Nanobody variants against a Dcp1-like decapping protein

This site on a Dcp1-like decapping family protein from Helotiales posed a mixed chemical problem. Its strands presented aromatic rings beside charged and amide side chains, so a binder had to cover hydrophobic surface without burying polar groups unpaired. All structures, and all judgments of whether binding rose, fell or held, were computed rather than measured.

Target sequence: MTPRKPRQRQNHPGPSQLHQVQASDYDTETPILGPAPPTRTNEELNLSVLRRYHPSIKKITSLAASATMYMFSLESKTWEKLPIEGTLFVCELLPSPTTGAEDHCIVVLNRKGLNNIIHDFSEMNNVEINGEYLYWTVEKSETVGGTPVAKAYGIYIHDDETGTRVANQSEILKNWKKTQATMLDVQTIESMVENHGSGEPQGPQSQIPTSQVEAQGGRRLSITDLFGAR

Starting nanobody, numbered sequentially along the chain: EVQLVESGGGLVQPGGSLRLSCAASGFSFSFSILSWVRQAPGKGLEWIGEINLFGGTNYNPSLKSLVTISRDNSKNTLYLQMNSLRAEDTATYYCTADDIAQSIRGLDAEYWGQGTTVTVSS

Predicted starting complex, target first:
């Protein structure tokens, strides 16, 4: 148990936010005929940066100005604060080119160092909210020795008067659940295709060569095409 | 309300096998390190082993060849398989959980079941 992690960050929303408020929060009461609103310009700038790290990012669905990362150590059985603190982005990804499945990712752009957090929701095995923290697991076969890597992460999303913590926690959990449901549906379709078959079709298919060509070329149809709008 | 309920105990003959279950509710089972502990009559507690969130296990070395711990997160259930049972394995068997989702918040959250009794006797 690490007594330092839950409360240190609630005391430090500092005056430096005044400069960001002035830069990012325009006076919406004054109609200006100049360039596009700064929020849309800032969004395009953020997307150009995010896509350098994850080219499949389609759009940002929520963000938080500050979040702090933790990782659970199985060896010490304690949470360790990572040297990763920065802007949280929750992003929708372009659909999978092979299955059409939707996905999202979580990104923390680190202000304290070179290492960011970037995890696709399809790679997250579990997601839970408990109080001020959201946590998830990742299990990858990505090691030097070929040993699977399994990690548990916690994120502390710094709140503000607009409810930024709960909004981001809800967005993450809701879309992770959608991703899990989609992955199950894809696995079900693949099982049905695999079970359908080893054998050649009997007779009638030889009379319609165009349909066999389209069946081979069309196997990549999206989940929406296969199941409809569910 | 946190609950851990052990079941599957009873009378078994020496050399037999038994599987205990621990049904859990009211806490983050998937984000818990789970353990089995036993207490023989008139003795202190003996740690059997644990299983982490990812299914990795550590066992008491004296029991390692006799026991297997597993978990099923979809059923919120912890299991203990015991083989080649002997009279000295007669004990009350407890499951425990250390909820790491609470520990990130600075809260201690170690939970204990009520136990199930295993008797190994001819």
């Amino acid at each position: 148990m690490t007594p330092r992690k839950p409360r240190q960050r609630q005391n430090h929303p500092g005056p430096s936010q005044l400069h960001q408020v002035q830069a990012s929060d325009y006076d919406t009461e004054t109609p200006i005929l100049g360039p596009a609103p700064p929020t849309r310009t800032n969004e395009e700038l953020n997307l150009s940066v995010l896509r350098r790290y994850h080219p499949s990012i389609k759009k940002i669905t929520s963000l938080a100005a500050s979040a702090t990362m933790y990782m659970f150590s199985l060896e010490s059985k304690t949470w360790e604060k990572l040297p990763i603190e920065g802007t949280l982005f929750v992003c929708e990804l372009l659909p999978s080119p092979t299955t059409g499945a939707e996905d999202h990712c979580i990104v923390v752009l680190n202000r304290k160092g070179l290492n960011n957090i970037i995890h696709d929701f399809s790679e997250m095995n579990n997601v839970e909210i408990n109080g001020e923290y959201l946590y998830w697991t990742v299990e990858k076969s990505e090691t030097v020795g070929g040993t699977p890597v399994a990690k548990a992460y916690g994120i502390y999303i710094h709140d503000d008067e607009t409810g930024t913590r709960v909004a981001n926690q809800s967005e993450i959990l809701k879309n992770w659940k959608k991703t899990q449901a989609t992955m199950l549906d894809v696995q079900t379709i693949e099982s049905m295709v695999e079970n359908h078959g080893s054998g050649e079709p009997q007779g009638p298919q030889s009379q319609i060569p165009t349909s066999q060509v389209e069946a081979q070329g069309g196997r990549r149809l999206s989940i929406t095409d296969l199941f409809g709008a569910r | 309300e946190v609950q851990l309920v052990e079941s599957g105990g009873g009378l078994v003959q020496p050399g037999g096998s038994l599987r205990l279950s621990c049904a859990a509710s009211g806490f983050s089972f998937s984000f818990s390190i789970l353990s089995w502990v036993r207490q023989a009559p008139g003795k202190g507690l003996e740690w059997i082993g644990e299983i982490n969130l990812f299914g990795g296990t550590n066992y008491n070395p004296s029991l390692k060849s006799l026991v297997t711990i597993s978990r099923d997160n979809s059923k919120n259930t912890l299991y203990l398989q015991m083989n080649s049972l002997r009279a000295e394995d007669t004990a009350t068997y407890y499951c425990t959980a250390d909820d790491i989702a609470q520990s990130i918040r600075g809260l201690d959250a170690e939970y204990w079941g009520q136990g199930t009794t295993v008797t190994v006797s001819s």

In the first working design, the binder's CDR1 laid F31 across target N126, E128, Y135, W136 and T137. CDR2 set F54 against target L74 and the stretch from A150 to A152, while CDR3 placed I100 and I104 among the target's aromatic rings.

E50Y/I104G was predicted to make the binder far less potent than the working design. In CDR2, E50 had formed a salt bridge with target K77, which tyrosine only grazed. In CDR3, I104 had nestled against target Y70, W79, Y133 and Y135, whereas glycine scarcely reached W79. Either the lost charge pair or the uncovered rings could have been responsible.

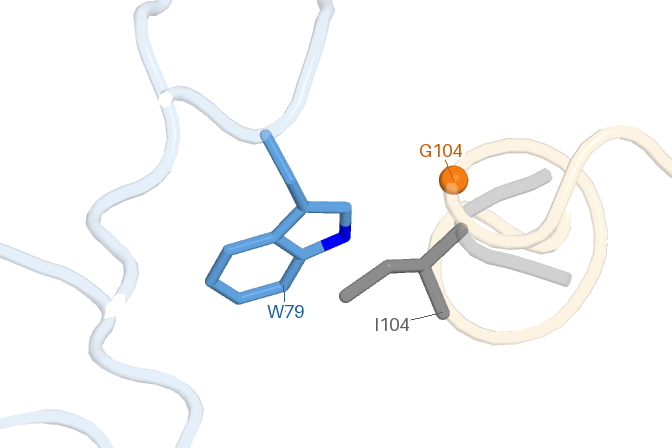
I104G near target W79, with the old binder overlaid on the new pose (old side chain gray, new residue orange, target blue). Dashes in these pictures mark polar contacts in a single prediction; only those that persist from model to model count as bonds in the text.

With L53R/S103T, the modelled interaction weakened sharply. L53 in CDR2 had only brushed target L74 and A152, and S103 in CDR3 had hydrogen-bonded to target W79. The mutant could not be placed reliably, so its contacts offered no explanation.

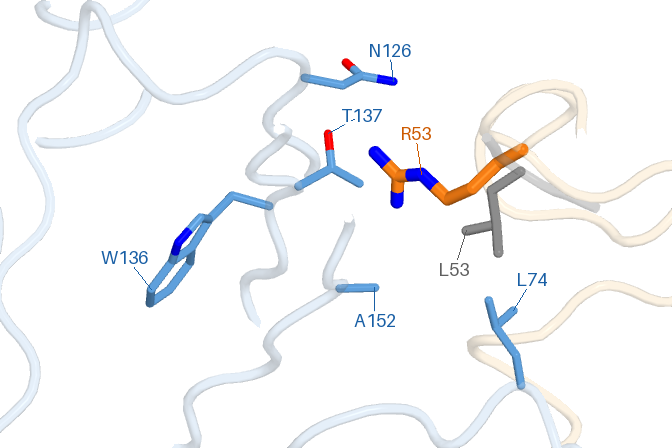
L53R overlaid on the earlier pose, near target L74, T137 and A152.

A101L was predicted to enhance affinity, and this mutant became the working design. The CDR3 alanine had rested against target N130 and Y135. Leucine kept both, reached target E128 and, in a shifted pose, made a backbone hydrogen bond to Y135. The longer side chain probably filled spare room, outweighing packing lost by binder F54 and R105.

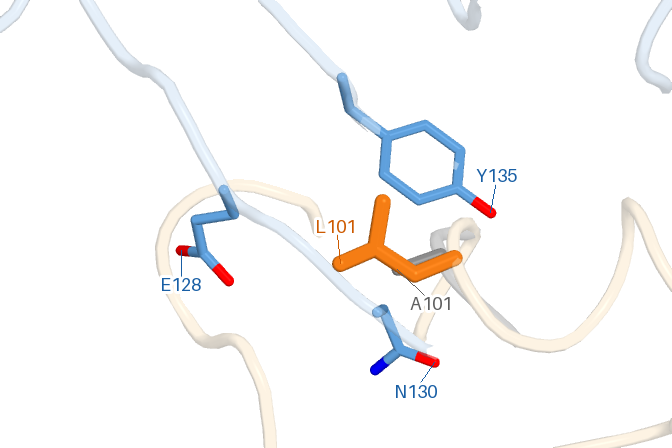
A101L with target E128, N130 and Y135, the old binder overlaid on the new pose.

The computed effect of L101Y on binding was detrimental. Tyrosine touched the same target residues as leucine and hydrogen-bonded to E128, but the backbone bond to target Y135 disappeared, and binder R105 left target Y133. The rigid ring may have pushed CDR3 out of position.

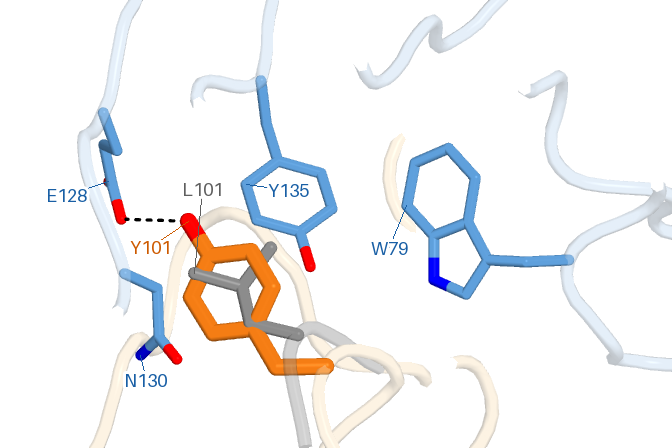
L101Y among target W79, E128, N130 and Y135.

F54Y/I100V was expected to leave the binder about as potent as the working design, and was not kept. Tyrosine in CDR2 traded contact with target T137 for a hydrogen bond to the backbone of A152. The shorter valine in CDR3 stopped packing against target W79 but retained its backbone bond there. Elsewhere, binder E50 lost its salt bridge and binder L53 reached target F72. Gains and losses apparently cancelled.

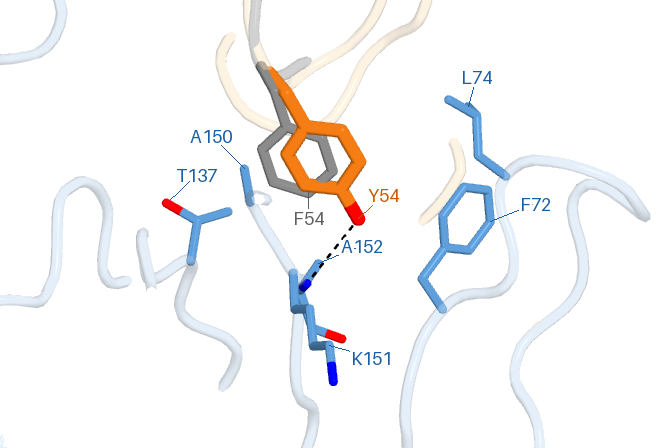
F54Y near target L74, T137 and A152, the old binder overlaid on the new pose.

Once F31T/S103F was introduced, the predicted interaction became much weaker, and no dependable pose emerged. Threonine removed the CDR1 ring that had spanned target N126, Y135 and their neighbors, while phenylalanine replaced the hydroxyl bonded to target W79. Either swap could have done the damage.

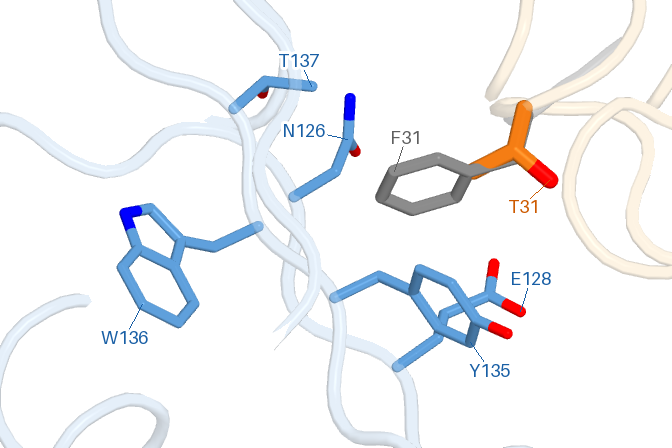
F31T overlaid on the earlier pose, with target N126, E128, Y135, W136 and T137.

L101W/R105H was predicted to reduce affinity greatly relative to the working design. Tryptophan retained leucine's neighbors but lost the backbone bond to target Y135, as tyrosine had. Further along CDR3, R105 had hydrogen-bonded to target N130 and leaned on Y133, whereas the shorter histidine found no lasting partner. Excess bulk and insufficient reach may both have contributed.

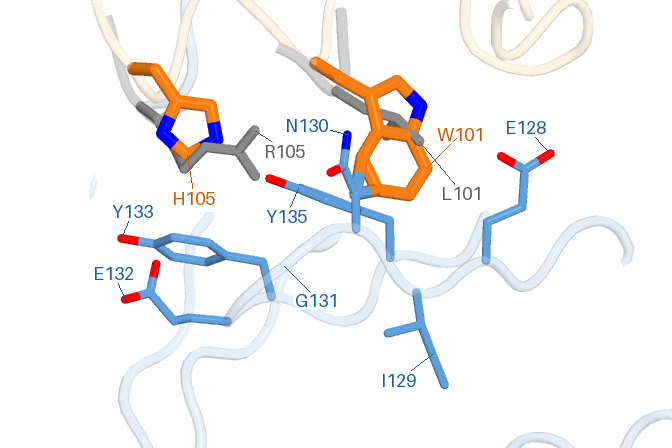
L101W/R105H with target E128, N130, E132, Y133 and Y135.

The effect of F54D/I100L/S103M on modelled binding was severely detrimental. The swaps put a charge where a ring had met target L74 and A152, reshaped the side chain beside target F72 and W79, and removed the serine hydroxyl bonded to W79. Without a trustworthy pose, the cause stayed unresolved.

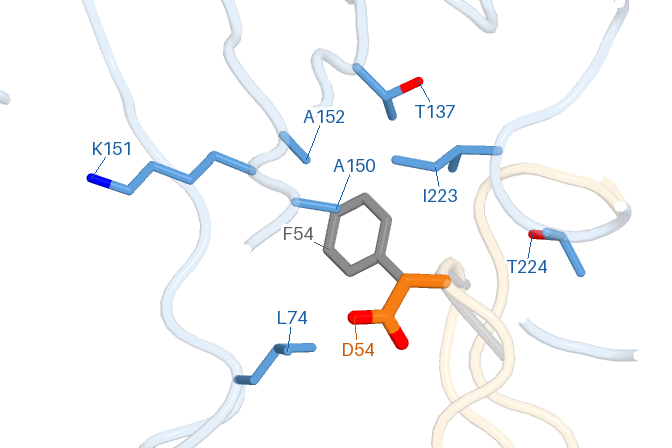
F54D overlaid on the earlier pose, near target L74, T137, A150, K151 and A152.

I104D was expected to render the binder less potent than the working design. Of the target rings that isoleucine had touched, aspartate held only W79, and binder L101 lost its backbone bond to target Y135. A carboxylate is costly to strip of water and probably suited this aromatic cluster poorly.

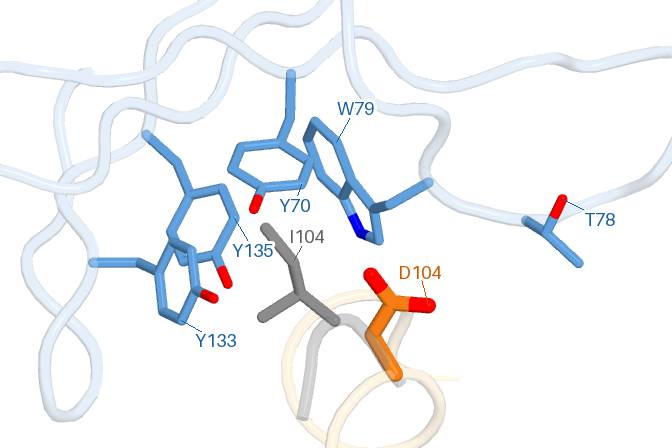
I104D with target Y70, W79, Y133 and Y135.

With Q102V/I104L/E110L in CDR3, the computed interaction strengthened, and all three swaps were carried forward. Valine, like glutamine, only skimmed target N130, and L104 met the same rings as isoleucine. E110 had lacked a stable partner, whereas leucine lay against L221 and S222 near the target's C-terminus. Binder R105 also settled against target N130 and G131. A better fit among the rings or the added contacts might explain the gain, but no swap was tested alone.

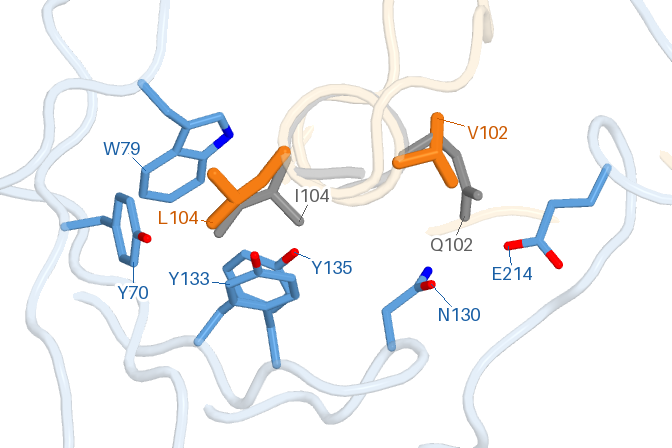
Q102V/I104L near target Y70, W79, N130, Y133 and Y135, the old binder overlaid on the new pose.

D108S was predicted to roughly preserve affinity, and the working design stayed unchanged. This CDR3 aspartate had made only glancing contact with target V213, and serine made no persistent contact, suggesting that the position contributed little.

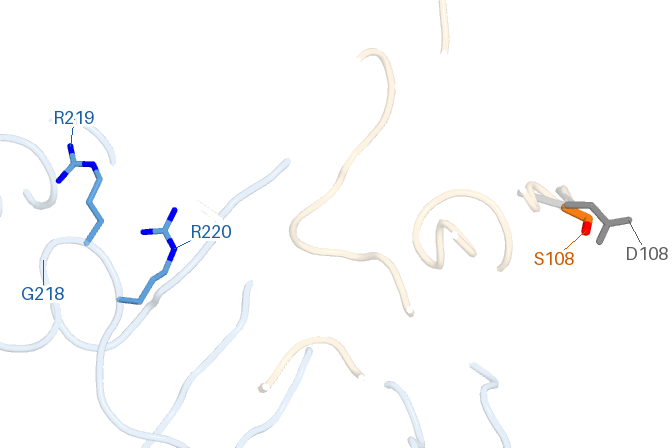
D108S with target G218, R219 and R220.

The predicted effect of F54W/L104F/A109L on binding was strongly detrimental. Tryptophan added target E139 to the CDR2 contacts and F104 kept leucine's aromatic partners, but L109 lost alanine's contact with target V213. Binder L101 also lost its backbone bond, and R105 its packing against target N130 and G131. The larger side chains may together have displaced CDR3.

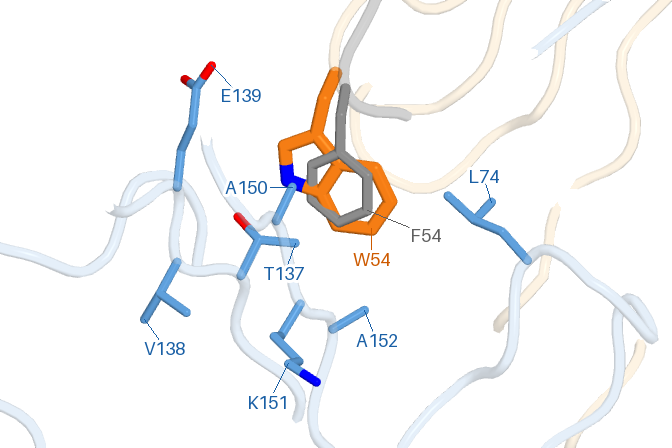
F54W near target L74, T137, E139 and A152, the old binder overlaid on the new pose.

S30F/D98F was expected to make the binder more potent, and both swaps entered the working design. In CDR1, S30 had by then only grazed target N126 and E128, whereas phenylalanine rested on target N126 and T137. In CDR3, D98 had no regular partner, whereas F98 reached target F72. Both rings plausibly buried more surface, though their shares were not separated.

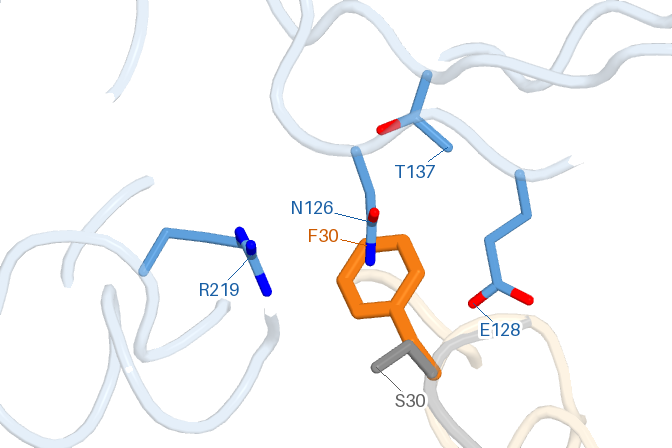
S30F near target N126, E128 and T137, the old binder overlaid on the new pose.

When L101A/L104I restored two starting residues, the modelled interaction weakened. Alanine no longer packed against target E128 or N130, and its backbone bonded to target N130 instead of Y135. Isoleucine kept target W79 and Y133 but lost Y70 and Y135. The leucine pair seemed to fill this surface better, consistent with A101L alone.

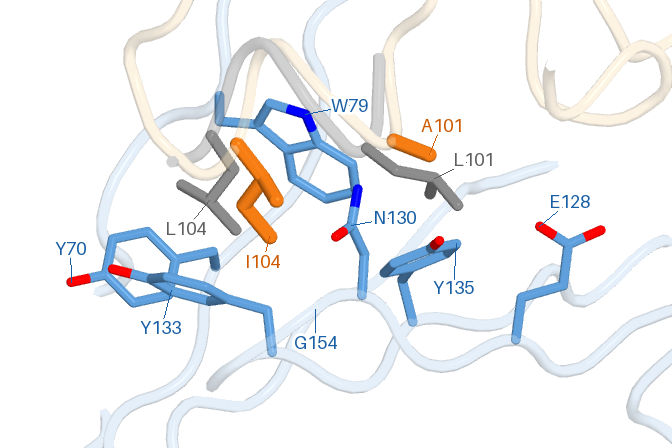
L101A/L104I with target Y70, W79, E128, N130, Y133 and Y135.

F31K/L101Y was predicted to reduce affinity compared with the working design. Lysine formed a salt bridge with target E128 and still touched Y135, but gave up target N126, W136 and T137. Tyrosine made hydrogen bonds to target E128, I129 and N130 while losing the backbone bond to Y135. Binder S28, F30 and L104 also lost contacts. The new polar bonds apparently could not repay these losses.

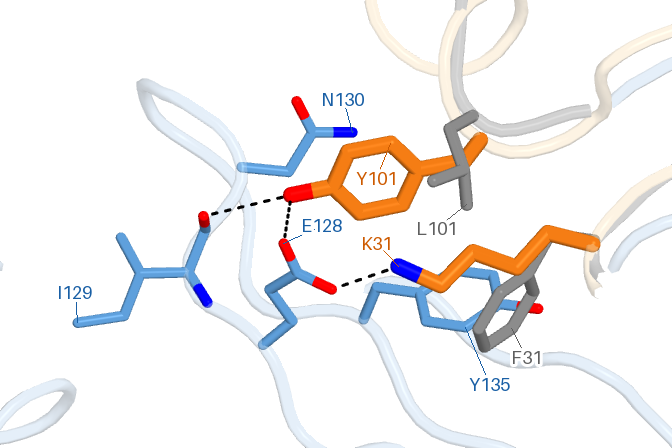
F31K/L101Y with target E128, I129, N130 and Y135, the old binder overlaid on the new pose.

The best design of the series carried S30F/D98F/A101L/Q102V/I104L/E110L. It ranked far above the start in predicted binding, and its interface was modelled with confidence.

Final sequence: EVQLVESGGGLVQPGGSLRLSCAASGFSFFFSILSWVRQAPGKGLEWIGEINLFGGTNYNPSLKSLVTISRDNSKNTLYLQMNSLRAEDTATYYCTAFDILVSLRGLDALYWGQGTTVTVSS

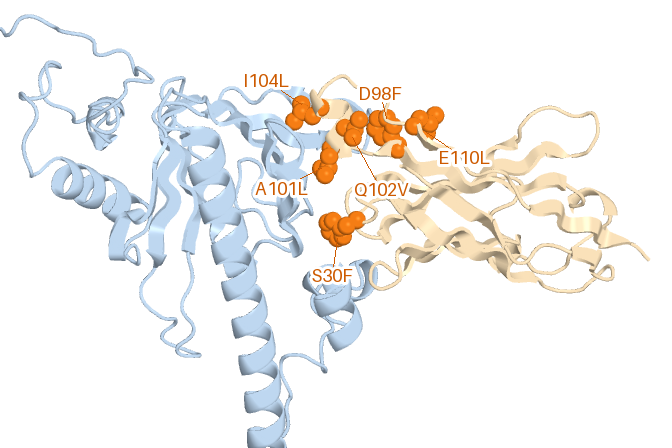
The whole final complex, with the target pale blue, the binder pale orange and side chains differing from the start as orange spheres.

Overall, the predictions favored hydrophobic side chains of fitting size across the target's strands. These were binder phenylalanines at 30 and 31 over target N126 and T137, phenylalanine or perhaps tyrosine at 54 beside target L74, and F98 and I100 against target F72. Leucine was preferred at binder 101, with its backbone bonded to target Y135, the only gain traced to a single swap. Binder 104 did best with a branched aliphatic side chain among target Y70, W79, Y133 and Y135.

Around this core, the favored design kept polar links from binder S28, E50 and S103 to target E128, K77 and W79 respectively, and from binder R105 to target N130 and E132, though none was tested alone. The predictions disfavored tyrosine at binder 101 and aspartate at 104. On the less direct evidence of combined swaps, they also argued against removing the rings at 31 or 54, replacing S103 or R105, and placing tryptophan at 101 or glycine or phenylalanine at 104.